# A minibinder against oxidized purine nucleoside triphosphate hydrolase

Our target was oxidized purine nucleoside triphosphate hydrolase.

Target sequence: MKKTTLCFLMKDDEILLAAKKRSLSGFDVAIGKWNGIGGKVDEGESIKSAAVRELNEEVGVAALEDNLEEVGNIKFHFKDKPEWAQHMHVFVVRNWEGKPVETEEMKPQWYRHNDIPFDLMWADDKHWLPLVLAGRKVEGEFNFNEDGSAFTDFNVREI

Starting binder sequence: VSEFFSEEEIDRTAKQLAELYKKAVKAGDKKKVDAVEQLMALFGVAVGDEELVARLIKKYVEQ

Every structure here was computed, so take each effect on binding as a prediction rather than a measurement.

## Around the target's Trp84 and Gln86

We began with M40Y and A46L, both in the binder's second helix, and the mutant ranked far lower than the starting design. Tyr40 lay against the target's Phe27 and Val29, as methionine had. Leu46 kept alanine's contact with target Trp84 and also reached target Lys2 and Gln86. Elsewhere, though, binder Asp34 lost its salt bridge to target Lys33, and binder Val45 left Gln86. Perhaps the added bulk shifted the helix.

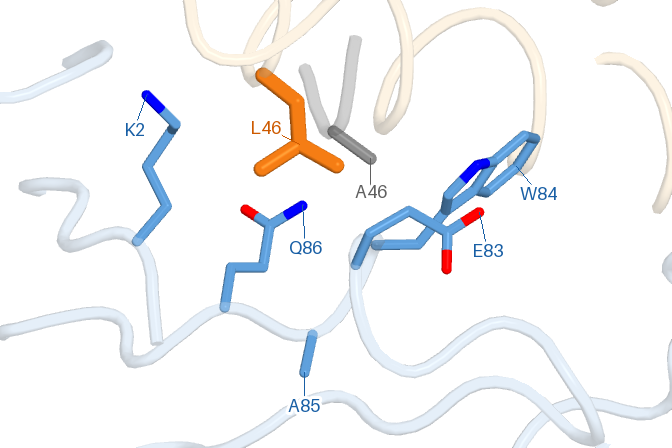
A46L is shown with the old side chain in gray, the new one in orange, and target residues including Lys2, Trp84 and Gln86 in blue. Throughout, dashed lines are the polar contacts of just the one model drawn; only those that persist from model to model count as bonds in the text.

Next came E9P in the first helix and D34R in the second, giving a much poorer predicted binder. Binder Glu9 had sat near the like-charged target Glu83, while Asp34 had paired with target Lys33. The mutant could not be placed reliably, so we can only infer the cause: proline tends to disrupt helices, and arginine would face another positive charge.

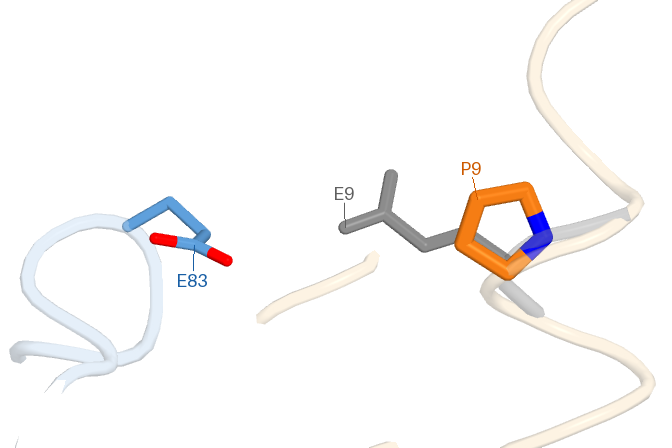
E9P appears near target Glu83, with the mutant laid onto the earlier design's pose.

Q38S and V45R, both in the second helix, were predicted to destabilize the complex severely. Binder Gln38 had rested on the target's Trp122 and Phe144 and hydrogen-bonded to its Asp124, and Val45 had touched target Lys40 and Gln86. No dependable binding arrangement emerged. Serine may have been too short to replace glutamine, and arginine may have been repelled by that lysine.

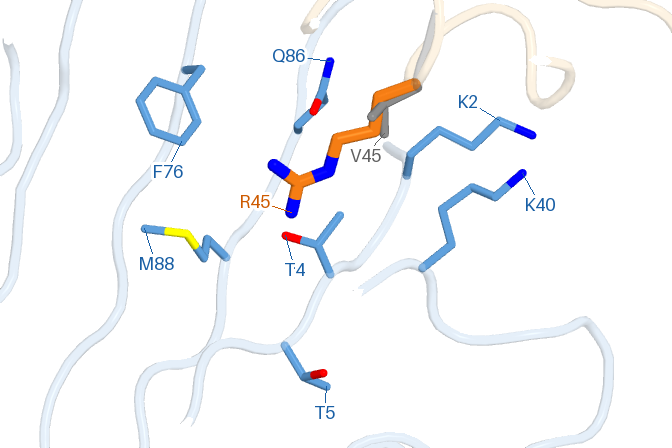
V45R is overlaid on the earlier design's pose, near target Lys2, Lys40 and Gln86.

With L42V and A46W in the same helix, the mutant was expected to be a far weaker binder. Binder Leu42 had nestled among the target's Phe76, Phe78 and Phe144, and Ala46 against its Trp84. The new pose was uncertain, but valine plausibly underfilled that aromatic pocket while tryptophan crowded a spot suited to alanine.

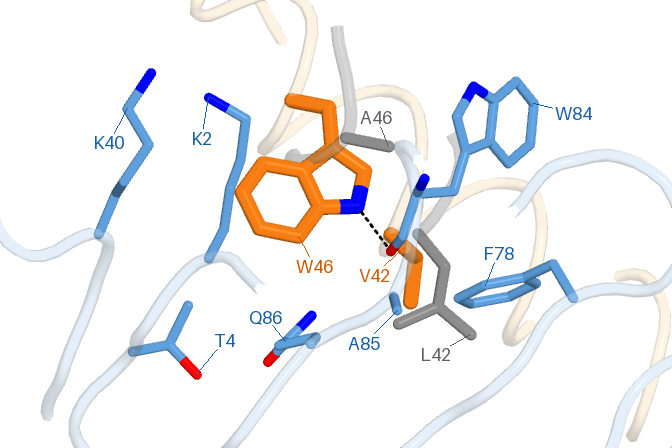
A46W and L42V are drawn with target residues including Phe78, Trp84 and Gln86.

T13W in the first helix and K58L in the third left the ranking about where it was. Binder Trp13 kept threonine's contact with target Trp84 and added target Lys81 and Glu146. Leu58 touched target Gly26 as well as Phe27, which lysine had already reached. Touching more of the surface brought no clear benefit, and the starting design remained the running best.

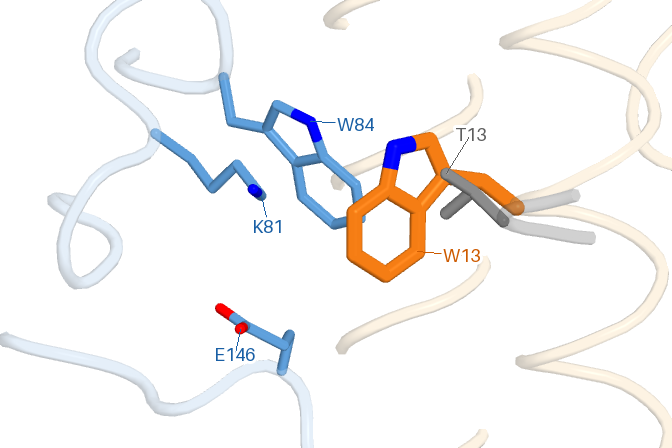
T13W is shown beside target Lys81, Trp84 and Glu146.

## The aromatic pocket and its surroundings

The second-helix pair L39N and L42A made a poorer predicted binder. Binder Leu39 had contacted target Phe78, Phe144 and Gly148. Asparagine kept Phe78, met target Trp84 and hydrogen-bonded to the backbone of target Asn145. Binder Ala42 retained only Phe78 of the pocket's phenylalanines and lost the backbone hydrogen bond to target Gln86. The new polar contact apparently could not repay the lost hydrophobic packing.

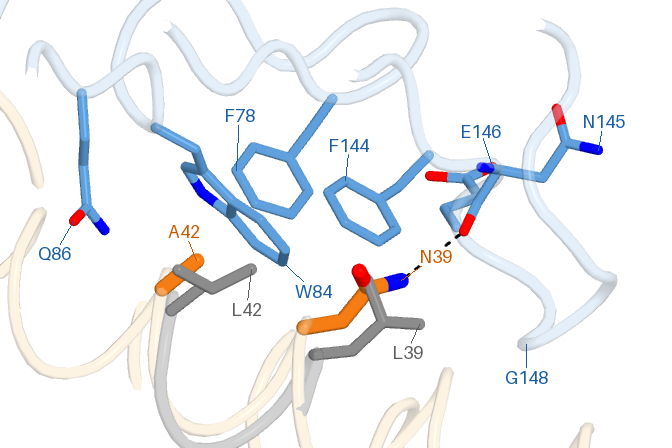
L39N and L42A appear among target residues including Phe78, Phe144 and Asn145.

A mutant carrying V45S in the second helix and K58I in the third ranked lower than the running best. Where binder Val45 had leaned on target Lys40 and Gln86, serine only grazed the target's Lys2, Thr4 and Gln86. Ile58 stayed on target Phe27. Since a similar residue, leucine, had been tolerated at 58, the loss of valine seemed the likelier cause.

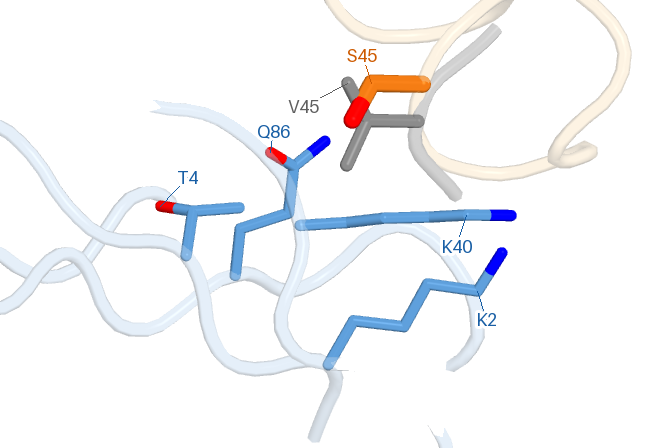
V45S is drawn with target Lys2, Thr4, Lys40 and Gln86.

L20Q in the first helix, together with Q38R in the second, made little difference to predicted binding. Binder Gln20 kept leucine's contact with target Asp147 and added hydrogen bonds to the backbone of target Glu146 and Gly148. Arg38 stayed against target Trp122 and Phe144 and turned glutamine's hydrogen bond with target Asp124 into a salt bridge. These attractive contacts did not explain the flat result, and the mutant was set aside.

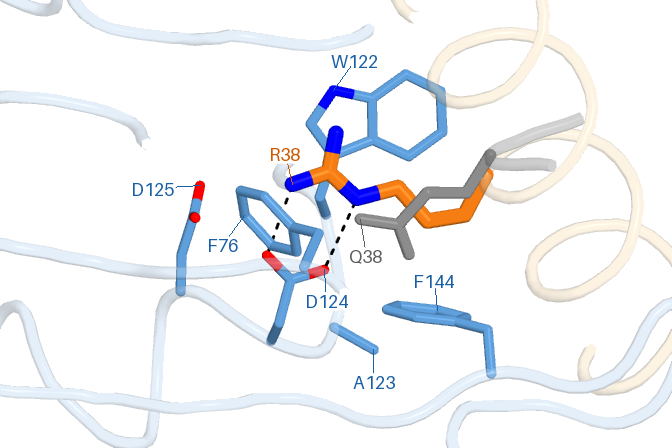
Q38R is shown with target residues including Trp122, Asp124 and Phe144.

In the third helix, K58R and V61I ranked about level with the running best. Binder Arg58 added target Gly26 to the existing Phe27 contact, and Ile61 settled against that ring, which valine had only brushed. Meanwhile, binder Glu37 lost contact with target Val29. We were still working from the starting design.

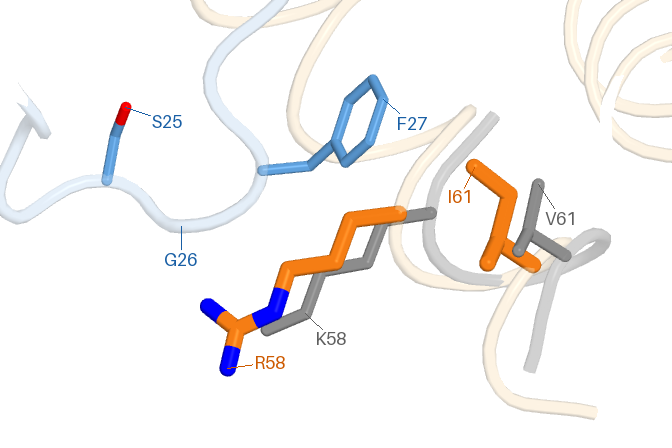
K58R and V61I appear alongside target Ser25, Gly26 and Phe27.

S2D in the binder's opening loop, paired with Q38R in the second helix, was predicted to stabilize the complex. Serine had made no lasting contact, whereas Asp2 formed a salt bridge with the target's Lys2. Binder Arg38 again bridged to target Asp124 and lay along target Phe76, Trp122 and Phe144, although binder Asp34 lost its own bridge.

Matching these charges probably helped. It is tempting to credit Asp2, since Q38R had changed little alongside L20Q, but neither substitution was tested alone. Both were carried forward in the new running best.

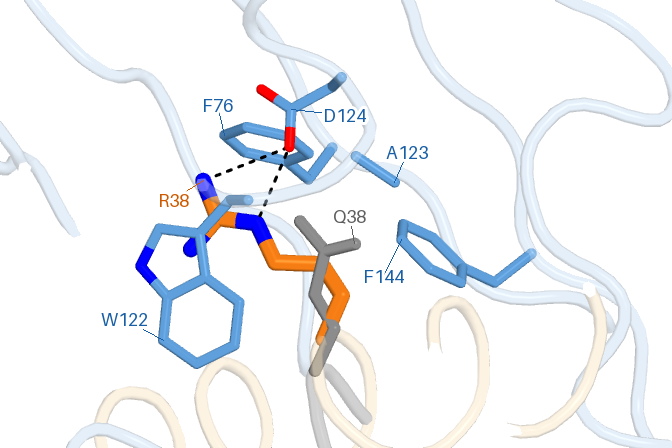
Q38R is drawn among target Phe76, Trp122, Ala123, Asp124 and Phe144.

On that background, E37M and L42F in the second helix gave a better predicted binder. Binder Glu37 had touched target Val29 and paired with target Lys33. Methionine gave up the charge pair and spread across target Val29, Ala30 and Trp122. Binder Phe42 kept leucine's partners, target Phe76, Phe78 and Phe144, along with the backbone hydrogen bond to target Gln86.

Elsewhere, binder Asp34 regained Lys33, and binder Ala54 made a backbone-to-backbone hydrogen bond with target Phe27. Fuller hydrophobic packing was a plausible reason for the gain, though the two contributions could not be separated. This mutant became the running best.

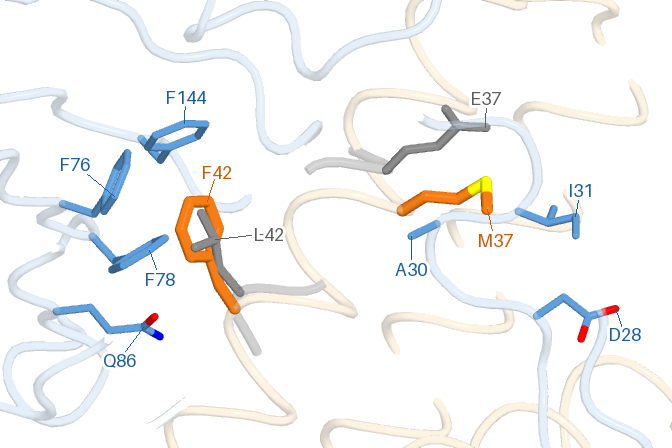
L42F and E37M are shown with target residues including Ala30, Phe76, Phe78 and Phe144.

## The target's loops around Phe27, Trp122 and Gly148

K32R and M40A, both in the second helix, left predicted binding essentially unchanged. Binder Arg32 kept lysine's contact with target Gly148, reached target Ser149 and hydrogen-bonded to the backbone of target Asp147. Ala40 held target Val29 but lost Phe27. Either the effects cancelled or neither mattered much, and the pair was not kept.

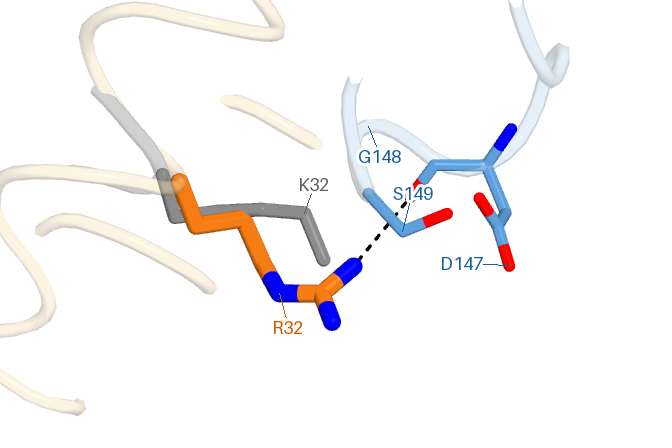
K32R appears beside target Asp147, Gly148 and Ser149.

Two threonines in the second helix, R38T and A41T, sent the mutant far lower in the ranking. Binder Thr38 still touched target Phe144 but lost target Trp122 and the salt bridge to Asp124. Thr41, like alanine, only skimmed target Val29 and Trp122. Binder Met37 also came off Trp122. As with serine earlier, a short side chain at 38 seemed unable to span this site.

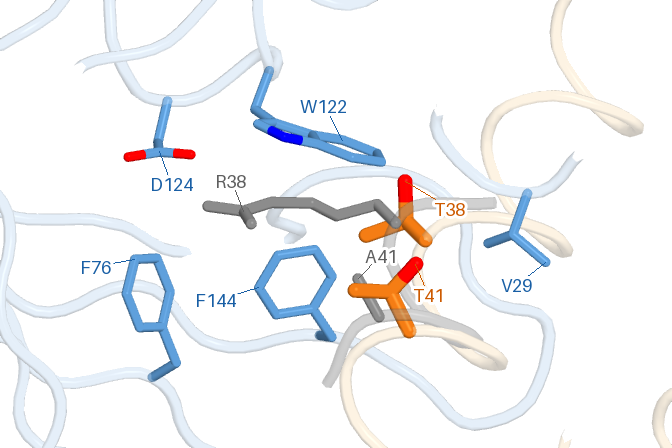
R38T and A41T are drawn with target residues including Val29, Trp122, Asp124 and Phe144.

With L20N in the first helix and R55T in the third, the mutant was expected to bind about as well as the running best. Binder Leu20 had only brushed target Glu146 and Asp147, and asparagine found no steady partner. Position 55 grazed target Ser25 and Gly26 before and after. Both positions looked peripheral, and neither substitution was kept.

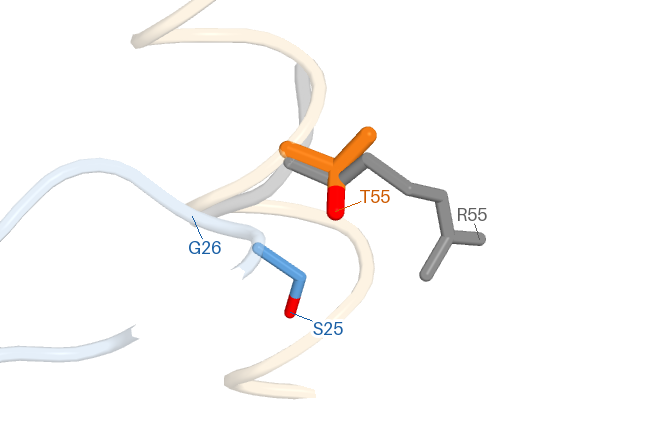
R55T is shown near target Ser25 and Gly26.

M40N and F42H, in the second helix, were predicted to destabilize the complex greatly. Binder Asn40 kept target Val29 but lost Phe27. His42 stayed against target Phe76 and Phe78 and gained a hydrogen bond to target Gln86, yet lost target Phe144. Because Ala40 had also let go of Phe27 without evident cost, suspicion fell on the polar ring in the hydrophobic pocket, though asparagine may have contributed.

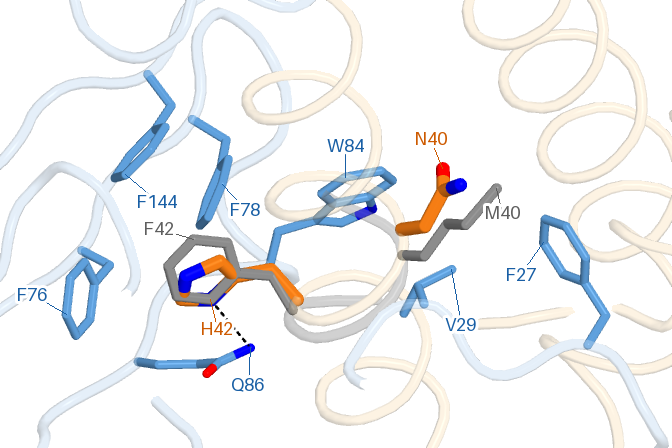
F42H and M40N appear with target residues including Val29, Phe76, Phe78, Gln86 and Phe144.

The neighboring second-helix substitutions M40L and A41L ranked about the same as the running best, which stayed in place. Binder Leu40 retained target Val29 but not Phe27, while Leu41 pressed against target Val29 and Trp122, which alanine had scarcely reached. Binder Ala54 lost its backbone bond to Phe27, suggesting that this bond was dispensable.

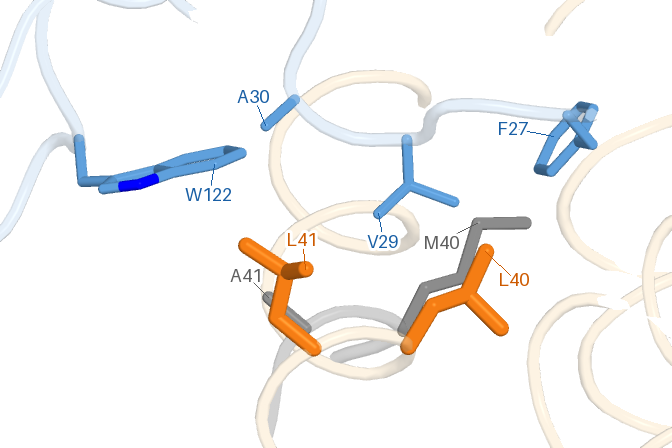
A41L and M40L are drawn with target Phe27, Val29, Ala30 and Trp122.

F5K in the opening loop and L39T in the second helix produced a far poorer predicted binder. Binder Phe5 had covered target Glu83 and Trp84, whereas lysine made no lasting contact. Thr39 left target Phe78 for Trp84 and Gly148, hydrogen-bonding to the glycine's backbone. The salt bridge from binder Asp2 to target Lys2 vanished too, so Phe5 may have helped hold the binder's loop in place.

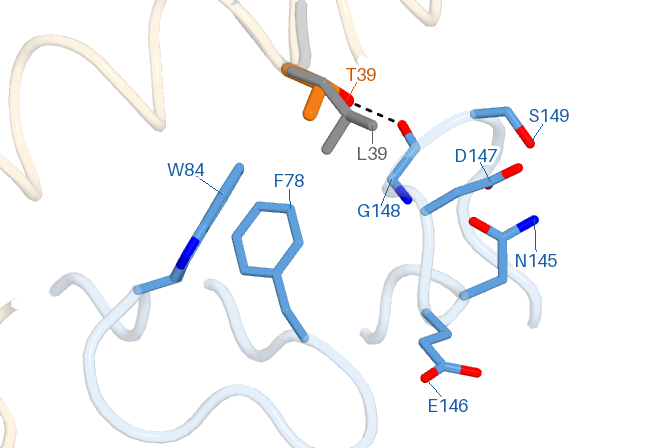
L39T is shown among target residues including Phe78, Trp84 and Gly148.

## The interface as a whole

The best design overall carried S2D, E37M, Q38R and L42F. It ranked far higher than the starting design, and its interface was predicted with confidence.

Final binder sequence: VDEFFSEEEIDRTAKQLAELYKKAVKAGDKKKVDAVMRLMAFFGVAVGDEELVARLIKKYVEQ

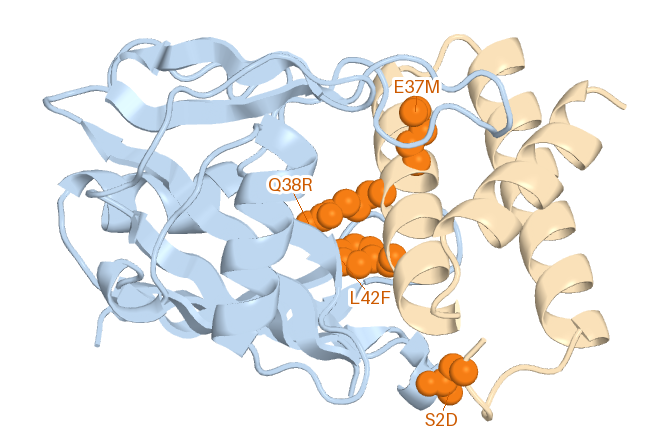
The final complex is shown with the target in pale blue, the binder in pale orange, and the side chains that differ from the start as orange spheres.

So what did this target want? Substitutions always came in pairs, so the lessons for single positions are inferences. The predictions favored an interface carried by the binder's second helix. At its center were a large hydrophobic residue at 42, phenylalanine in the best design, among target Phe76, Phe78 and Phe144, and a leucine beside it at 39. They favored a long side chain at binder position 38, with arginine reaching target Asp124, and methionine at 37 against target Val29 and Trp122.

Around that core, the predictions favored acidic binder residues at 2 and 34, facing target Lys2 and Lys33. They also favored keeping binder Phe5 and the small Ala46 against target Trp84, and binder Val45 against target Gln86. Binder positions 13, 20, 32, 55 and 61 accepted substitutions without clear gain, as did 40, 41 and 58 in some pairings.

The binder changes to avoid, by these predictions, were small or polar residues at 39 and 42, short ones at 38, bulk at 46, serine or arginine at 45, positive charge at 5 or 34, and proline in the first helix. Where hydrophobic packing in the pocket was traded for a new hydrogen bond, the mutant was expected to be a weaker binder.